Client: The target is cytochrome-c oxidase from Pseudomonadota, possibly just one domain of it: MTVSFLLKPNTVTSMSRNNTESPHLIKFLVVSTVSFFFGAIHGMLQVVPSIRTWLDSIGSPYGGPGHMIDPLAHAHINLIGGLVTLAMGTMYYLLPIISGKEIYSMRLINHSFWWTTIGVFYFYITQVVFGILEGNLLLQNDLQAMAQVHHYYGPIVASSGMIMATGFCIYLANVLLTLKTKP

The starting nanobody, numbered sequentially along its chain, is: QVQLQESGGGLVQAGGSLRLSCAASERDDDINSMGWFRQGPGKEREFAAAISMLNGRTYYADSVKGRFTISRDNDKNTVYLQMNSLKPDDTAVYYCAAATISLGDRRGEPEEYDYWGQGTQVTVSS

This is the structural model for those sequences.
Amino acid sequence: MTVSFLLKPNTVTSMSRNNTESPHLIKFLVVSTVSFFFGAIHGMLQVVPSIRTWLDSIGSPYGGPGHMIDPLAHAHINLIGGLVTLAMGTMYYLLPIISGKEIYSMRLINHSFWWTTIGVFYFYITQVVFGILEGNLLLQNDLQAMAQVHHYYGPIVASSGMIMATGFCIYLANVLLTLKTKP
Amino acid sequence: QVQLQESGGGLVQAGGSLRLSCAASERDDDINSMGWFRQGPGKEREFAAAISMLNGRTYYADSVKGRFTISRDNDKNTVYLQMNSLKPDDTAVYYCAAATISLGDRRGEPEEYDYWGQGTQVTVSS
């Protein structure tokens, strides 16, 4: 009696395939993991005594160019690169299961990923590079050069923010359009 | 641009089987679903079957449900239509189509599909 149920191969095969057939979402998990790894490294480095002393001397965490590195760069790589990309990938996986509706557009999945990913790494690099550059000028007491560099910082960091925001908006549109689809 | 090429059409006796294939010219992450439409002599193009490229769910017109099976190749942009228990009324040109959005209840509407193949003739003799 129980032996015949154990010999039916179709039961085992049918349970495993749906989870392995979402390869278009793996990149969200990869970027999340990589972002958390960089965030962890950044967090450990910023409490190394020599690095902490340097960051404190350039205004971290409350202001000045040090604020760009700790907390802004550190927070965004963890929160946007790590958590938001994970949440997007997770939502794209779970939304069809919960709602019974298919994601509206594969193209919008890919755009929401790339805009967000490029935006957050562009933001991260911008904050670290300008934090170091302006920090060095601050320590040299070259406040005029620091102000000139900071003039370029504003537009560049704003552009990275707009790229991230575009990714968020594309994600929102794709989710809302999915919810409007009738099965 | 995605190009769709059908194959596997031909002549078959009633009660027989045929397997159609539709290959996309390249893998395109923009394709949400693929489907089969058919146009019989003197009839309008009608929906036969569709499959989601996102999750593999399948959909069938009532006229073919239980007789036709749509499937996909996991490693290729190829979709198959297995047609069993064929009837003379199944005689038609069969078209492969692809959509770049999820169509929901509009999957039966040909105008919602973005790409089309040239068609393959299926003839079922009595």

Consultant: All the structures and changes in binding I describe are computed, not measured.

Client: Does changing the binder's Asn32 to Leu, in CDR1, favour binding or disfavour it?

Consultant: Neither, the prediction suggests, so the starting design remains the baseline. Asn32 hydrogen-bonds to the target backbone at Ile103, Tyr104 and Met106. Leucine cannot do that, but it rests against the target's Ser105 and Met106, and nearby contacts rearrange. The gains and losses appear to cancel.

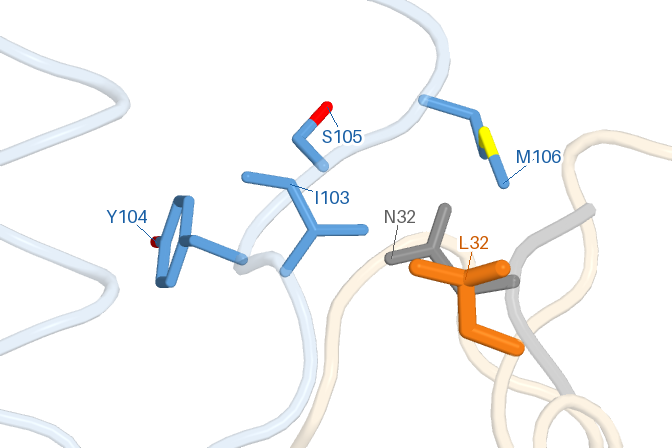
Asn32 to Leu beside target Ile103, Tyr104, Ser105 and Met106, with the old side chain gray, the new one orange and target residues blue. In every panel, a dashed line is a polar contact in that particular model; the text follows the consensus of the predictions, so the two can differ.

Client: Tighter or looser binding after Asp105 to Tyr, in CDR3?

Consultant: Much looser, as predicted, and I keep the baseline. Asp105 makes a backbone-to-backbone hydrogen bond with the target's Lys182, while the variant has no reliable docked position. Tyrosine has the same backbone groups, so its bulk or the loss of negative charge near that lysine may be responsible.

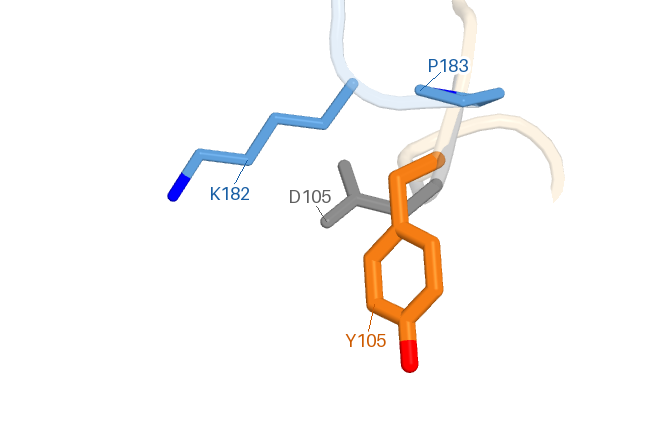
Asp105 to Tyr, laid onto the earlier design's pose, near target Lys182 and Pro183.

Client: Does Asp30 to Lys, in CDR1, help or hurt?

Consultant: It hurts predicted binding badly, so it is dropped. Asp30 lies against the target's Arg107, and with lysine no convincing complex emerges. The likely cause is repulsion between the positive side chains.

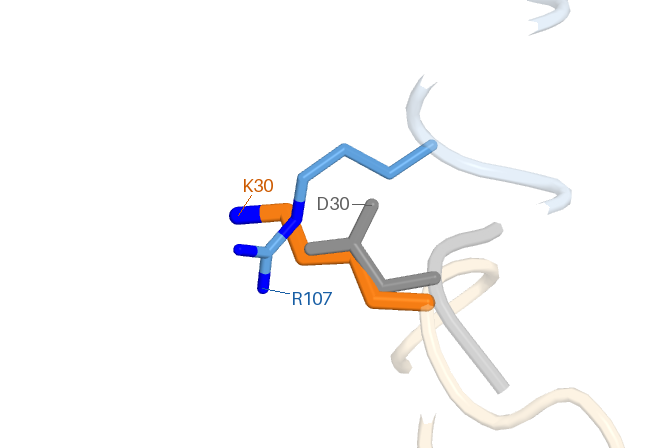
Asp30 to Lys near target Arg107.

Client: Does Asp30 to Asn favour binding or disfavour it?

Consultant: Neither, by the prediction, and the baseline stands. Asparagine sits against the target's Arg107 much as aspartate does. A negative charge seems to be optional here.

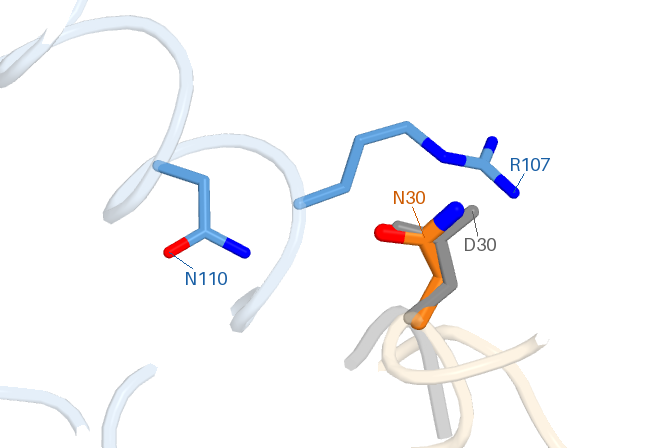
Asp30 to Asn near target Arg107 and Asn110.

Client: Tighter or looser after Ala99 to Tyr, in CDR3?

Consultant: Predicted to be tighter, and this becomes the baseline. Alanine has no lasting contact with the target, whereas tyrosine reaches its Glu102, lying against it and forming a hydrogen bond. A long side chain with a hydroxyl plausibly suits that carboxylate.

The binder also shifts. Its Ser33 now bonds to Glu102, its Asp29 meets the target's His24, and its Leu54 backbone bonds to the target's Ser22. Meanwhile, binder Asn32 loses its contacts with Tyr104, Ser105 and Met106. The benefit may therefore extend beyond tyrosine's own contacts.

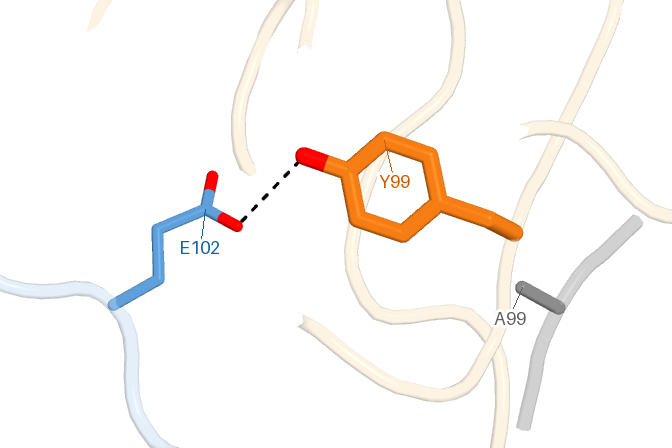
Ala99 to Tyr near target Glu102.

Client: In this round, does Asp30 to Ile help or hurt?

Consultant: Neither, in the modelling, so aspartate stays. In the current baseline it forms a salt bridge with the target's Arg107. Isoleucine gives that up but still leans on the arginine, which suggests that a neutral contact is enough.

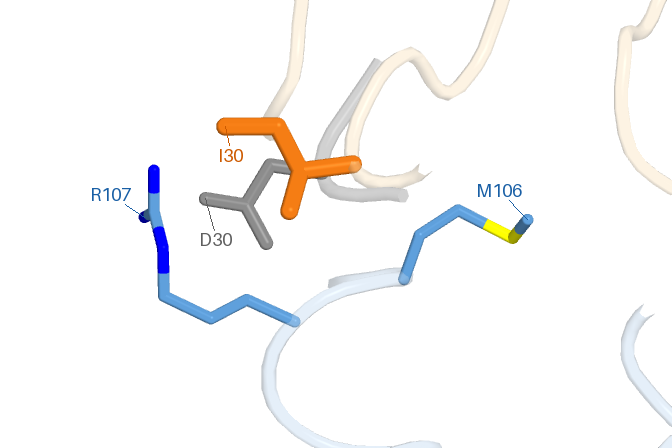
Asp30 to Ile near target Met106 and Arg107.

Client: Does Ile31 to Phe, also in CDR1, favour binding or disfavour it?

Consultant: Neither, as computed, and I don't carry it forward. Both side chains only graze the target's Met106, so the ring seems to find little to grip. Binder Asn32 recovers its bonds to the Tyr104 and Met106 backbone, while binder Asp29 loses touch with His24.

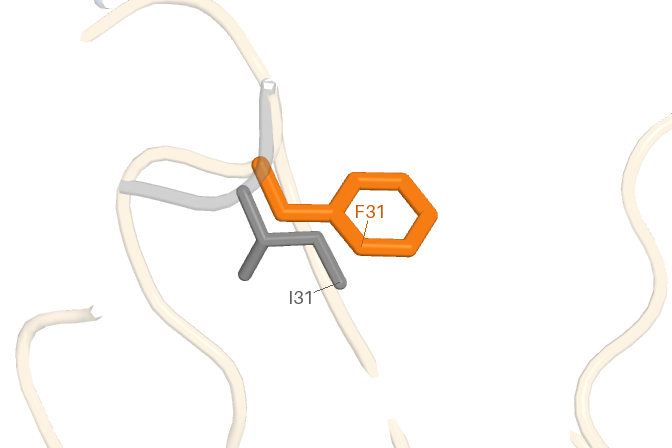
Ile31 to Phe, with no target residue close enough to be drawn.

Client: Tighter or looser after Leu54 to Arg, in CDR2?

Consultant: Far looser, the prediction says, so leucine stays. It nestles among the target's Leu25, Ile103, Met106 and Ile109, with its backbone bonded to Ser22. The arginine variant cannot be placed with confidence, probably because a long, charged side chain fits poorly into that hydrophobic patch.

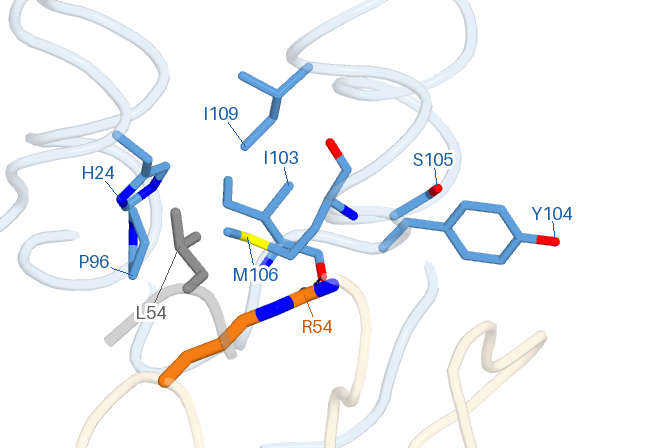
Leu54 to Arg among target His24, Pro96, Ile103, Tyr104, Ser105, Met106 and Ile109.

Client: Does changing the binder's own Arg107 to Lys, in CDR3, help or hurt?

Consultant: Neither, as modelled, and the baseline is unchanged. Lysine keeps the salt bridge to the target's Glu102, though arginine's snug contact with it goes, as does the hydrogen bond from binder Ser33. Either positive side chain appears to serve.

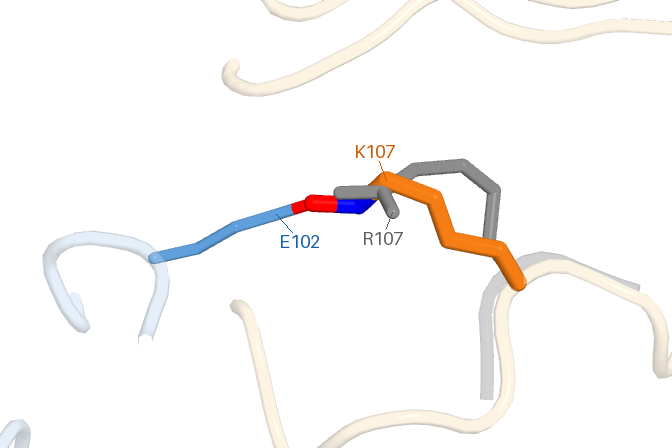
Binder Arg107 to Lys near target Glu102.

Client: Does Ser33 to Ala, in CDR1, favour binding or disfavour it?

Consultant: It favours predicted binding, giving a new baseline that also carries Tyr99. Serine's hydrogen bond to the target's Glu102 disappears, and alanine makes no steady contact. However, binder Asn32 regains its bonds to the target backbone at Tyr104 and Met106, and binder Arg57 gains one to the backbone of Gly100. Glu102 has other partners, so releasing it may let the loops settle better.

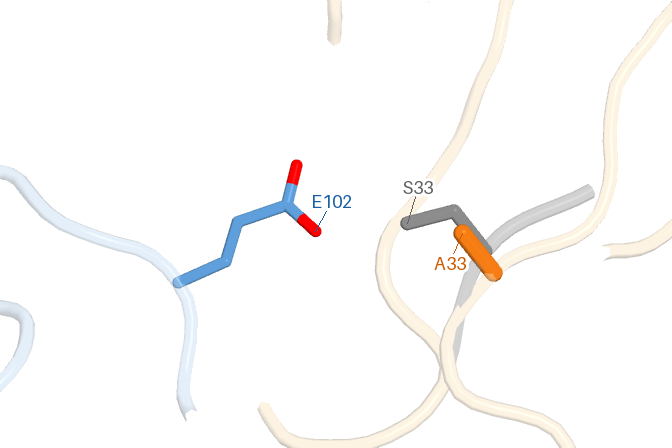
Ser33 to Ala near target Glu102.

Client: Tighter or looser after the binder's Ser102 to Asp, in CDR3?

Consultant: Much looser binding is expected, so I keep serine. It fits against the target's Glu102 and Tyr104, hydrogen-bonds to Glu102 and the Ile103 backbone, and pairs backbone to backbone with Tyr104. Aspartate leaves no dependable pose. It probably crowds a tight spot while bringing negative charge up to the glutamate.

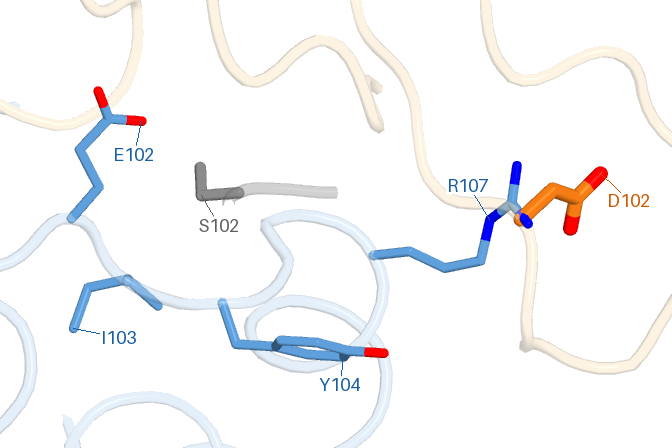
Ser102 to Asp, laid onto the earlier design's pose, near target Glu102, Ile103, Tyr104 and Arg107.

Client: Does Gly56 to Thr, in CDR2, help or hurt?

Consultant: Neither, in the prediction, so glycine stays. It only brushes the target's Asn19, whereas threonine bonds to the backbone of Asn18 and Asn19. But the binder's framework Arg72 loses its bonds to the Asn18 and Glu21 backbone, and binder Ser102 loses its bond to Glu102. It looks like an even trade.

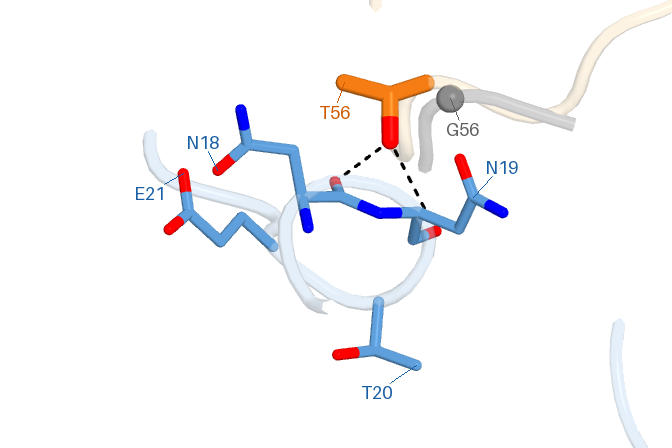
Gly56 to Thr near target Asn18, Asn19, Thr20 and Glu21.

Client: Does Asp29 to Ser, in CDR1, favour binding or disfavour it?

Consultant: Neither, the modelling suggests, and the baseline holds. Aspartate rests on the target's His24, and its backbone bonds to Asn110. Serine scarcely reaches either, and binder Arg57 loses its bond to Gly100. These contacts seem to contribute little.

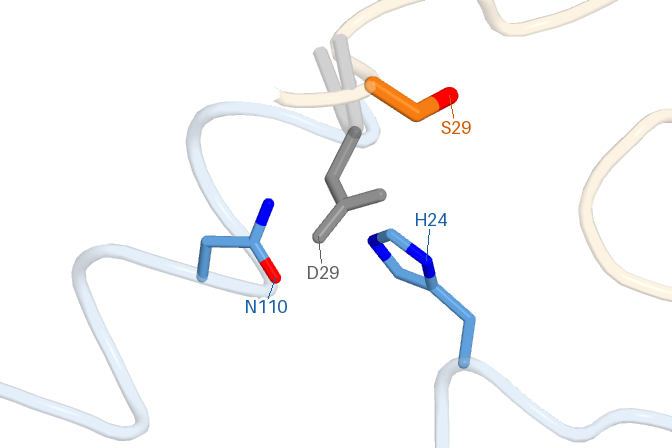
Asp29 to Ser near target His24 and Asn110.

Client: Tighter or looser after Leu54 to Ala?

Consultant: Predicted to be far looser, so it is set aside. Of leucine's contacts with the target's hydrophobic patch, alanine retains only Met106. The backbone bond to Ser22 goes too, as does binder Ser102's bond to the Ile103 backbone. Taken with the arginine result, this suggests that the site needs a nonpolar side chain large enough to fill it.

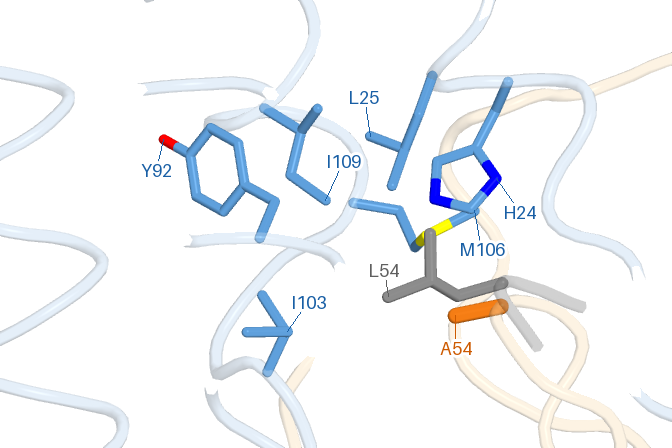
Leu54 to Ala among target His24, Leu25, Tyr92, Ile103, Met106 and Ile109.

Client: Does the binder's Ser102 to His help or hurt?

Consultant: It hurts greatly in the prediction, and serine stays. Histidine still touches the target's Glu102 and keeps the backbone pairing with Tyr104. It loses the hydrogen bonds to Glu102 and Ile103 and the close fit against Tyr104. Since aspartate also fares badly, I infer that this spot suits a small, neutral hydrogen-bonding group.

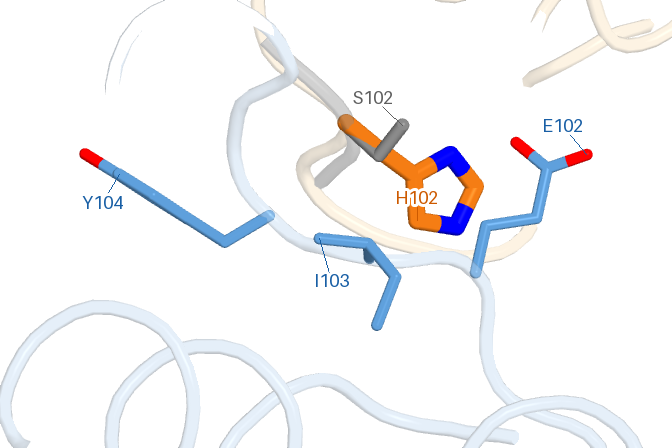
Ser102 to His near target Glu102, Ile103 and Tyr104.

Client: Does Ile51 to Lys, in CDR2, favour binding or disfavour it?

Consultant: It disfavours computed binding, so the baseline stands. Isoleucine hardly touches the target's Asn19, and lysine makes no lasting contact, yet the binder moves. Its Leu54 picks up the target's His24, but its Arg57 and Arg72 lose their bonds to the backbone of Gly100, Asn18 and Glu21. Isoleucine may be supporting the loop from within.

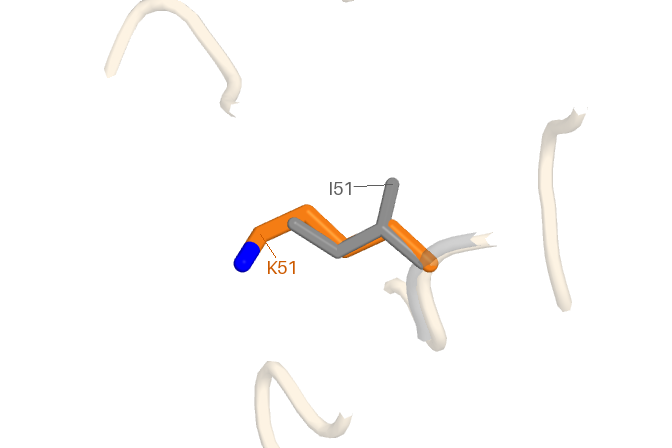
Ile51 to Lys, with the old binder laid onto the new pose and no target residue close enough to be drawn.

Client: Tighter or looser after Asn32 to Asp?

Consultant: Much looser, as modelled, so asparagine stays. It bonds to the target backbone at Ile103, Tyr104 and Met106 and lies against Ser105 and Met106. With aspartate, no credible complex forms. Leucine is tolerated in the starting design, so lost hydrogen bonds are unlikely to be the whole reason. A negative charge facing backbone carbonyl oxygens is a likelier problem.

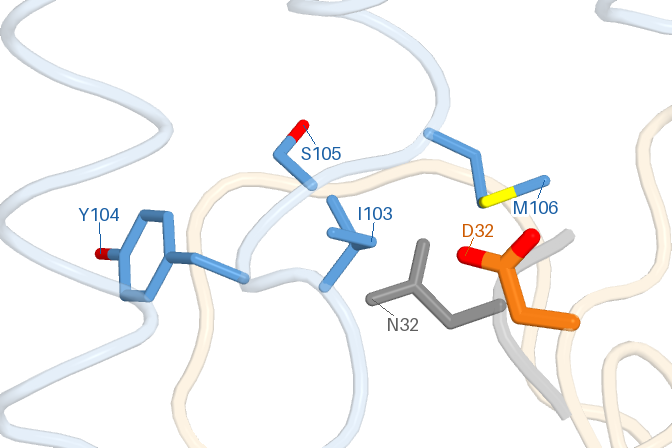
Asn32 to Asp beside target Ile103, Tyr104, Ser105 and Met106.

Client: Does the binder's Leu103 to Pro, in CDR3, help or hurt?

Consultant: It helps predicted binding and joins the baseline. Leucine only skims the target's Tyr104 and Thr181, proline only skims its Glu102, and binder Ser102 loses its bond to the Ile103 backbone. The contacts don't explain the gain, though proline may stiffen the loop in a useful shape.

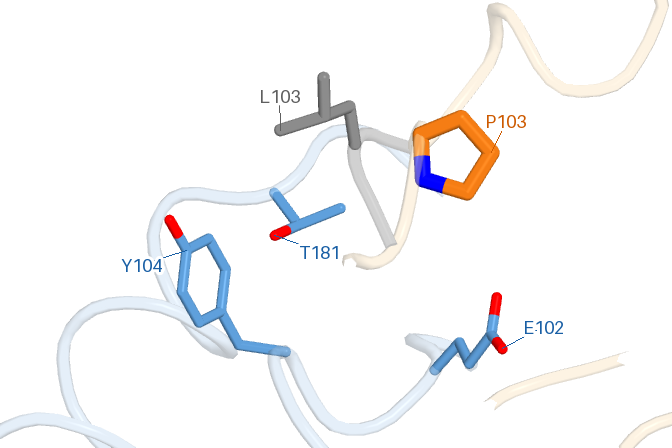
Leu103 to Pro near target Glu102, Tyr104 and Thr181.

Client: Which design comes out best overall?

Consultant: The one combining Ala99 to Tyr, Ser33 to Ala and Leu103 to Pro. It has a confidently modelled interface and is predicted to bind far better than the starting design.

Its sequence is: QVQLQESGGGLVQAGGSLRLSCAASERDDDINAMGWFRQGPGKEREFAAAISMLNGRTYYADSVKGRFTISRDNDKNTVYLQMNSLKPDDTAVYYCAAYTISPGDRRGEPEEYDYWGQGTQVTVSS

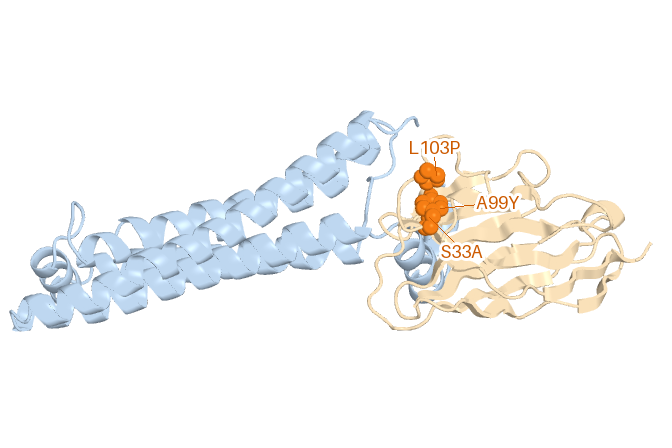
The whole final complex, with the target pale blue, the binder pale orange and the side chains that differ from the start as orange spheres.

Client: So what does this target want from a binder?

Consultant: The predictions favour a sizeable nonpolar side chain, such as leucine, at binder position 54, filling the patch made by the target's Leu25, Ile103, Met106 and Ile109. Around the target's Glu102, they favour tyrosine at binder position 99, a small serine at 102 and a positive residue at 107. Alanine at 33 and proline at 103 seem to help indirectly.

The target's exposed backbone carries much of the rest. Binder Asn32 bonds to it at Ile103, Tyr104 and Met106, although leucine is tolerated there in the starting design. Binder Asp105 pairs with Lys182, while Arg57 and framework Arg72 reach Gly100 and the stretch from Asn18 to Glu21. Binder positions 29, 31 and 56 accept the mutations tried, and 30 accepts neutral residues.

On the binder, the predictions argue against positive charge at 30, 51 or 54, negative charge at 32 or 102, bulky rings at 102 or 105, and shrinking Leu54.